Designing a nanobody against a Pseudomonas-like cytochrome c from Pseudoxanthomonas

The target is a mono/diheme cytochrome c family protein from Pseudoxanthomonas, possibly a single domain of it: MGASGQAADAVPFTAQQSAQGARVYAQHCAACHGQQLEGFSGPVLAGPAFYGREMGVPLHATFQYMAREMPVGRPGSLRREDYAALMALILEKNGYPAGDVALDYDTALHADAPLYFHRP

The starting nanobody, numbered sequentially rather than by an antibody scheme: QVQLVESGGGLVQAGGSLRLSCAASGRTSNINNMGWFRQAPGKERDIVAAIRLGSGNAYYADSVKGRFTISRDNAKNTVYLQMNSLKPEDTAVYYCNAVYRSDDYGLLIMSWGQGTQVTVSS

This is the structural model for those sequences.
């Protein structure tokens, strides 16, 4: 019996966390990033126009930028749990599987896992 | 890096028109979309309009739909905001923005202009 080794690239988040992210997103983000994360005045956040795997974008780079600079009118103003929930939404909409462990803010700040759109 | 310069602001009577311009310079080949935000005194900066440079698809805030038109000239790396039927509540500093891929992993980030004042008198 043993752990199958460290899942170093796994990104924990829950479906409940993603649902909370969707509520926060609708309230604070959708006007700039699109109702379906497709982007307009703000960057695309999910789908075929998002990051490709080859770009090597680490999750923490996107999370740190979001937590520092967003929402545009009030940068850094959301609760830490809301930023984590927003990241969970972005992960889910880009094809990452939800699990039983929530994503916390500090984990997201340092996560080296690649962030990209998982093509169907 | 991408630098943005707005122009075309000024004082206009209600019902009048203005045309704003925003010229991008620097690494302009990395720009995905450009847009306009505005900030009235004591208010947060709000989206006005945006345009995808590749497709030309445009978005408008409800408060300006039918009165404002965003357009692009990709050869000049410039976007325009034609503002018609102006109202006193349109008074604000108007900021251009661009979304582009940075040198840092190609991360999508935003750049802002310095803003141009639009004042609509009654």
């Amino acid at each position: 019996m043993g752990a199958s080794g460290q899942a170093a690239d796994a990104v924990p988040f829950t479906a409940q966390q993603s649902a909370q992210g969707a509520r926060v997103y609708a309230q604070h983000c959708a006007a700039c990033h699109g109702q379906q994360l497709e982007g307009f005045s703000g960057p695309v956040l999910a789908g075929p126009a998002f990051y490709g795997r080859e770009m090597g974008v680490p999750l923490h780079a996107t999370f740190q930028y979001m937590a520092r600079e967003m929402p545009v009118g009030r940068p850094g103003s959301l609760r830490r749990e809301d930023y984590a929930a927003l990241m969970a939404l972005i992960l889910e909409k880009n094809g990452y599987p939800a699990g039983d462990v929530a994503l916390d803010y500090d984990t997201a700040l340092h996560a080296d896992a690649p962030l990209y759109f998982h093509r169907p | 890096q991408v630098q943005l310069v707005e122009s075309g602001g000024g004082l206009v009577q209600a019902g009048g028109s203005l045309r704003l311009s925003c010229a991008a310079s620097g690494r302009t080949s990395n720009i995905n979309n450009m847009g306009w935000f505005r900030q009235a005194p004591g208010k947060e900066r709000d989206i006005v309009a945006a345009i995808r440079l590749g497709s030309g698809n445009a978005y408008y805030a409800d408060s300006v739909k039918g009165r404002f038109t965003i357009s692009r000239d990709n050869a000049k790396n410039t976007v325009y905001l034609q503002m018609n039927s102006l109202k006193p509540e349109d008074t604000a500093v108007y900021y251009c923005n661009a979304v582009y891929r940075s040198d840092d992993y190609g991360l999508l980030i935003m750049s802002w202009g310095q803003g141009t004042q639009v004042t609509v008198s009654s």

Every structure and binding outcome here comes from computation, and none from experiment.

1. In the starting design, the first parent sequence, CDR3 residue I109 rests against the target's helical Y65. What does the mutation I109Y do? Predicted binding is greatly reduced, and no reliable complex emerges. A long aromatic ring may fit poorly where the compact isoleucine sits.

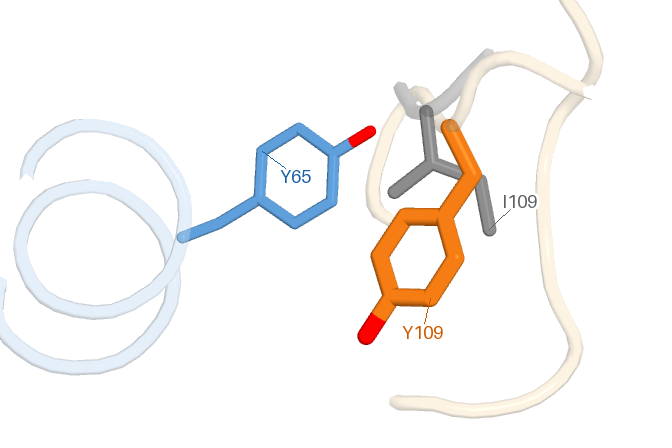
I109Y beside target Y65, with the old side chain gray, the new one orange and the target's residues blue. In every panel, a dashed line is a polar contact in that particular model; only those that persist from model to model count as bonds in the text.

2. The binder's L107, also in CDR3, lies against target Y51, A61 and T62. How does L107S fare? It scores far below the parent sequence, with no dependable placement on the target. Serine is probably too short and polar to cover this largely hydrophobic patch.

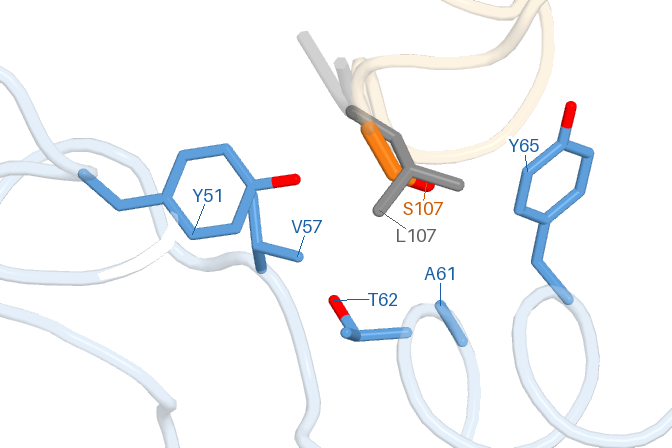
L107S with target Y51, V57, A61, T62 and Y65.

3. Next door, L108 touches target P43 and Y51, and its backbone hydrogen-bonds to Y51. What follows from L108I? Predicted affinity decreases sharply, and the binding mode becomes uncertain. Isoleucine is as greasy as leucine but branches closer to the backbone, so shape is the likely problem.

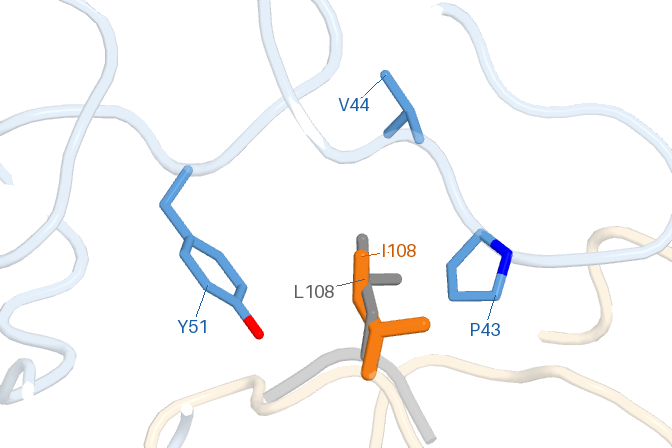
L108I with target P43, V44 and Y51.

4. In CDR1, N33 hydrogen-bonds to the backbone of target F40. What is the effect of N33Y? Predicted binding is severely reduced, leaving no trustworthy model of the complex. Tyrosine may be too bulky to approach the target backbone as the small amide does.

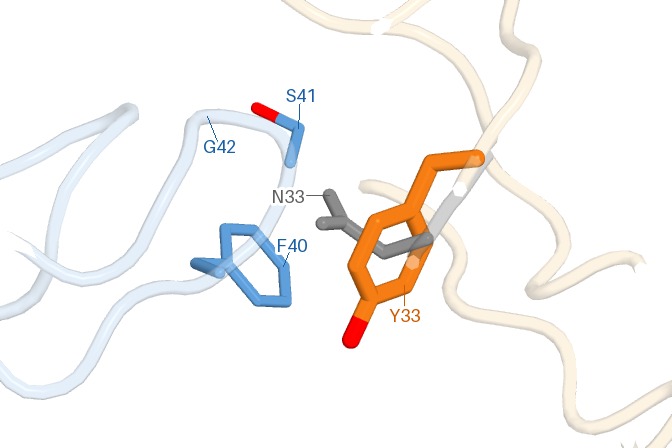
N33Y with target F40, S41 and G42.

5. With L108 still lying against target P43 and Y51, how does the candidate L108Y compare? Predicted binding is essentially unchanged, and the parent sequence is kept. Tyrosine preserves that packing and the backbone hydrogen bond, so there appears to be room for a ring. Elsewhere, binder R52 gains a hydrogen bond to the target's F40 backbone and M110 reaches target M70, while binder F37 loses target S41.

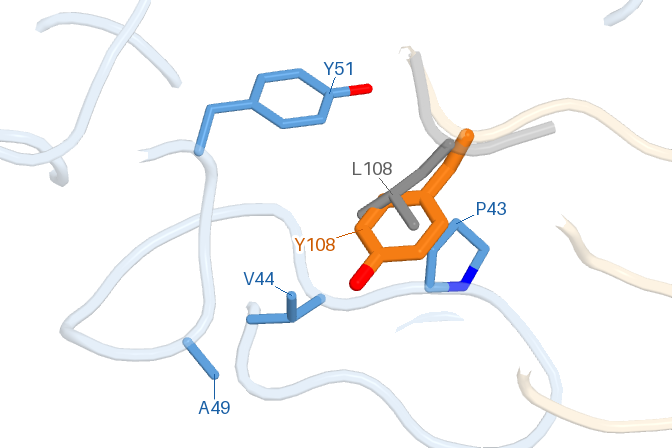
L108Y with target P43, V44, A49 and Y51.

6. What if the same leucine, beside target P43 and Y51, is replaced through L108F? Predicted affinity increases, and this candidate becomes the parent sequence. Phenylalanine keeps the old contacts and adds target V44. R52 and M110 make the same gains as with tyrosine, while framework residues F37 and R45 lose some packing. A ring without a hydroxyl probably suits this nonpolar spot better.

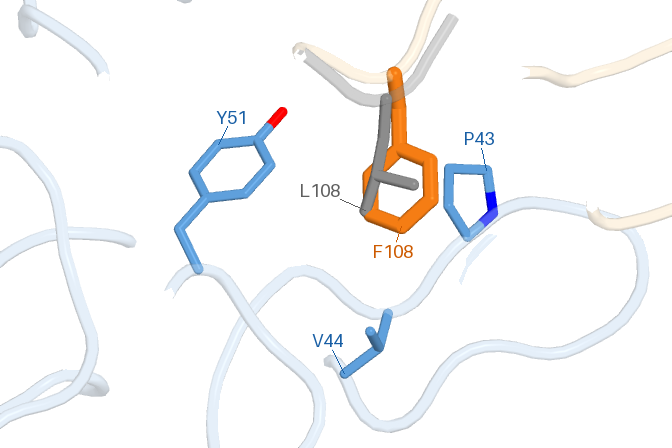
L108F with target P43, V44 and Y51.

7. CDR2 residue Y59 leans on target F40 and S41. How does Y59N score? It scores above the parent sequence and is carried forward with L108F. Asparagine touches only F40, but binder F37 regains target C32 and S41, and binder A50 regains F40, although R52 loses its hydrogen bond. The smaller side chain may let its neighbors settle against the target loop.

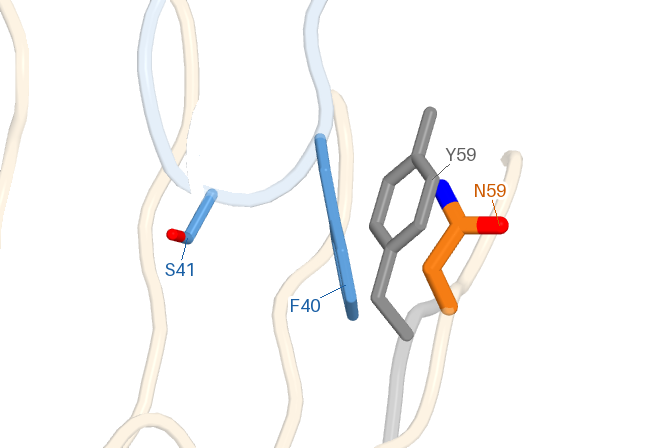
Y59N with target F40 and S41.

8. A50, another CDR2 residue, also meets target F40 and S41. What happens with A50V? Predicted binding is reduced. Valine touches the same residues, and binder R52 recovers its bond to the F40 backbone, so the contacts do not explain the loss. Slight crowding is one possibility.

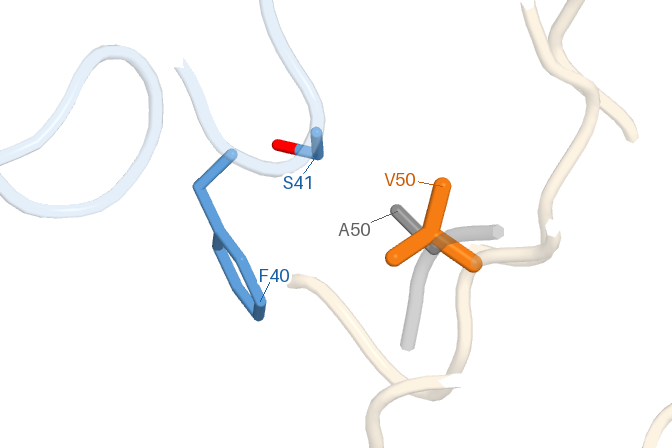
A50V with target F40 and S41.

9. R101 in CDR3 only grazes target A49, Y51 and M55. Where does R101L rank? This candidate scores below the parent sequence. Leucine makes no lasting contact with the target, which suggests that arginine's reach or polarity is useful even at the rim of the interface.

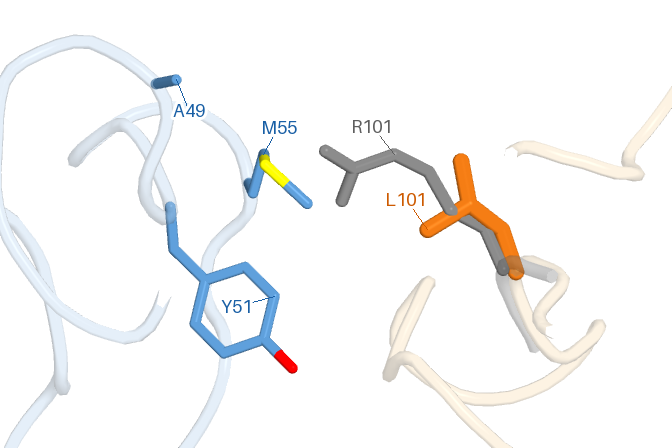
R101L with target A49, Y51 and M55.

10. The binder's I109 still sits against target Y65. What does I109P bring? Predicted affinity decreases steeply, and no convincing complex forms in the model. Proline constrains the backbone and removes its amide hydrogen, which could distort the stretch where neighbors F108 and M110 hydrogen-bond to the target.

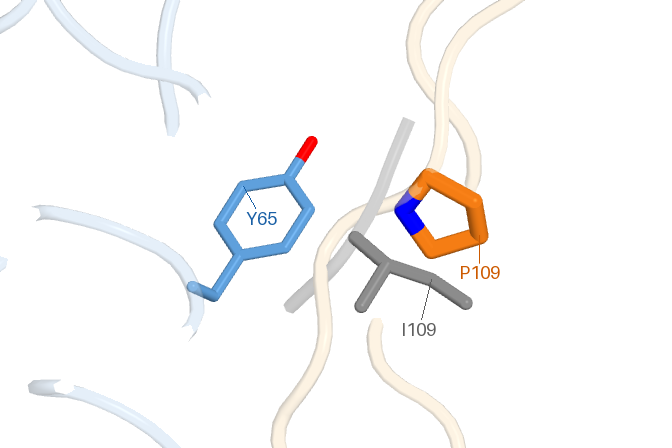
I109P with target Y65.

11. At the base of CDR3, N97 makes only glancing contact with target S41. How does N97G turn out? It scores far below the parent sequence, and its placement is unreliable. So faint a contact hardly accounts for this; glycine may instead loosen the support for the loop.

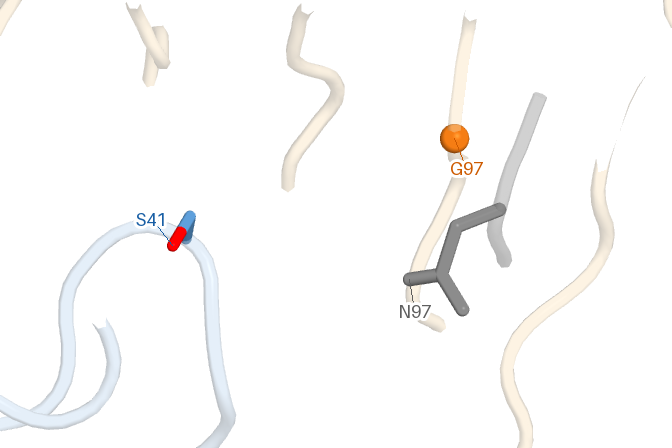
N97G with target S41.

12. Now that the parent sequence carries L108F and Y59N, what does I109Y do to the isoleucine beside target Y65? Predicted binding is again greatly reduced. This time tyrosine is modelled against Y65, and binder L107 gains target V57. These contacts give no reason for the drop, though all the substitutions here are consistent with a need for isoleucine's shape.

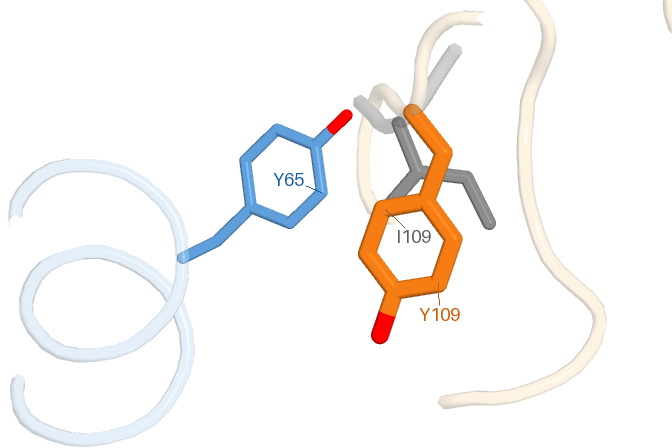
I109Y with target Y65.

13. CDR3 residue V99 rests on target P43. What comes of V99H? Predicted binding is about unchanged, so the mutation is not kept. Histidine touches target G42 and P43 and hydrogen-bonds to the S41 backbone, while binder N33 bonds to the F40 backbone. The cost of shedding water from a polar ring may offset these additions.

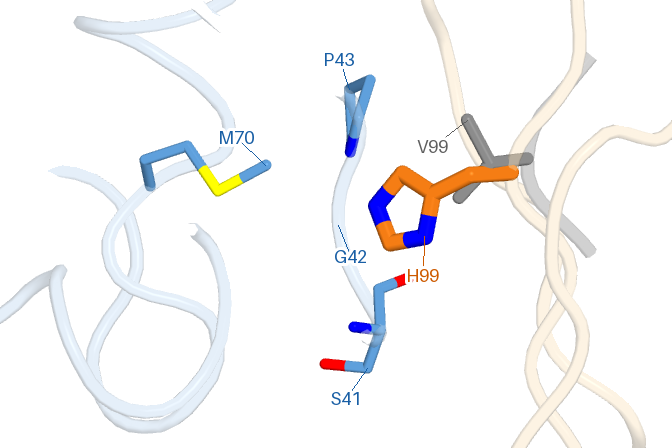
V99H with target S41, G42, P43 and M70.

14. The binder's Y105 spreads over target V57, P58 and A61. What is the result of Y105T? Predicted affinity decreases. Threonine merely brushes V57, although binder R101 now presses on target Y51. The broad ring probably covers nonpolar surface that a short side chain cannot reach.

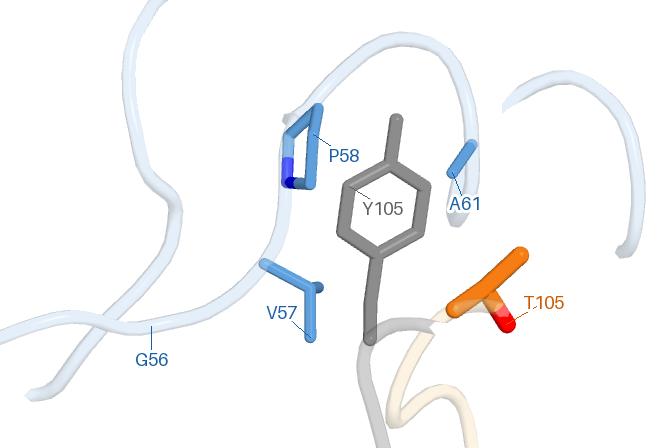
Y105T with target G56, V57, P58 and A61.

15. M110 in CDR3 lies on target M70 and V72, with a backbone hydrogen bond to Y65. How does M110K compare? Predicted binding is greatly reduced. Lysine retains those contacts, and binder N33, R52 and R101 even gain others. The likely cost is placing a charge against hydrophobic side chains.

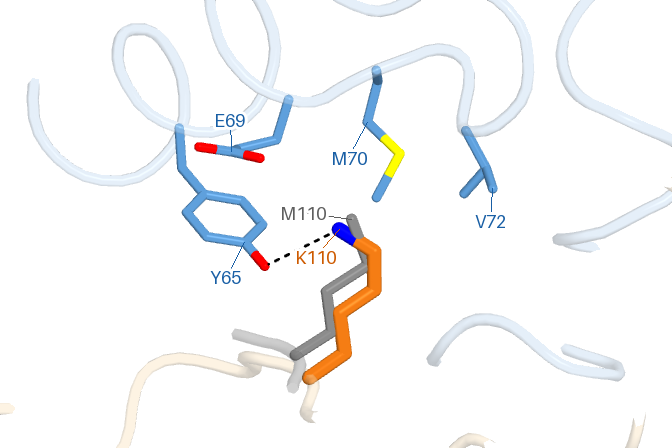
M110K with target Y65, E69, M70 and V72.

16. In the current parent sequence, L107 touches target Y51 and A61. What does L107K do? It scores below the parent sequence. Lysine keeps both partners and adds target V57, while binder F108 touches V44 and R52 bonds to the target's E38 backbone. Its long stem can pack here, but the charged tip probably suits the patch poorly.

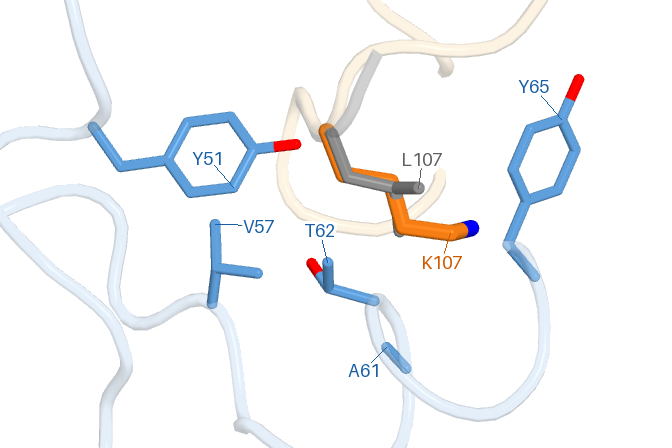
L107K with target Y51, V57, A61, T62 and Y65.

17. And how does L107M fare in place of that leucine against target Y51 and A61? Predicted binding is improved, and the mutation is kept. Methionine holds both contacts and extends to target V57, T62 and Y65. It seems to offer the reach that serine lacks without the charge that lysine brings.

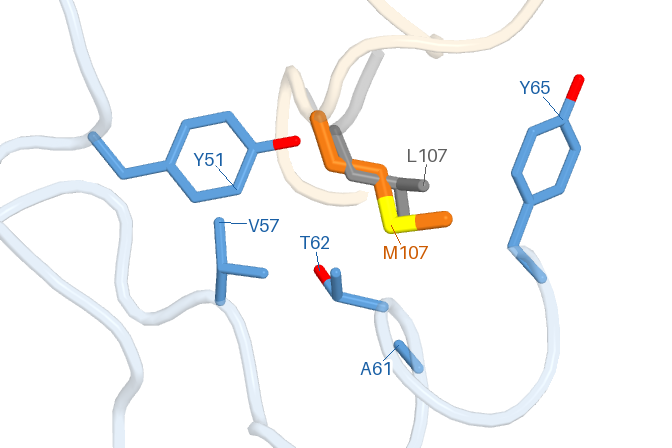
L107M with target Y51, V57, A61, T62 and Y65.

The best design combines Y59N, L107M and L108F, has a confidently modelled interface and scores far above the starting nanobody: QVQLVESGGGLVQAGGSLRLSCAASGRTSNINNMGWFRQAPGKERDIVAAIRLGSGNANYADSVKGRFTISRDNAKNTVYLQMNSLKPEDTAVYYCNAVYRSDDYGMFIMSWGQGTQVTVSS

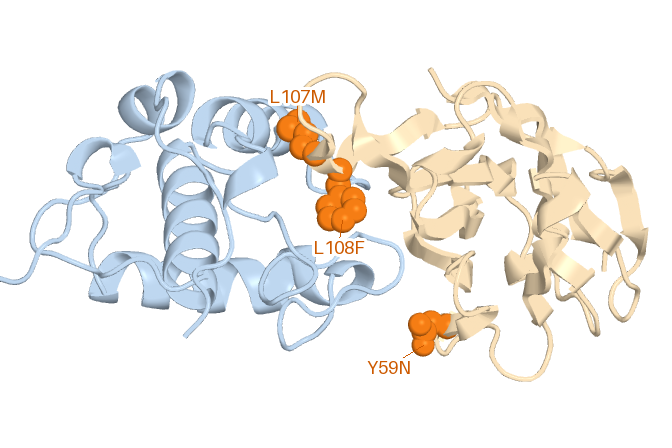
The whole final complex, with the target pale blue, the binder pale orange and the side chains that differ from the start as orange spheres.

Against this target, the predictions favor a hydrophobic CDR3 with closely matched shapes. They prefer tyrosine at 105 over target V57 and P58, flexible methionine at 107 between Y51 and the helix bearing A61, T62 and Y65, and phenylalanine at 108 against P43, V44 and Y51. Isoleucine at 109 sits on Y65, and methionine at 110 covers M70 and V72. Backbone hydrogen bonds from binder positions 108 and 110 to target Y51 and Y65 accompany this packing.

Around the target's F40 and S41, the predictions favor modest side chains: asparagine at 33 and 59 and alanine at 50. Position 99 accepts valine or histidine, while binder N97 and R101 are best retained despite their light contacts. Framework residues F37, E44, I47 and W112 complete the modelled interface, with E44 forming a salt bridge to target R74, though none is tested by mutation.

The predictions disfavor lysine at 107 or 110, short polar residues at 105 or 107, isoleucine at 108, tyrosine or proline at 109, and added bulk at 33 or 50. Extra contacts alone do not ensure better predicted binding; the side chain's shape and polarity also need to suit the surface it meets.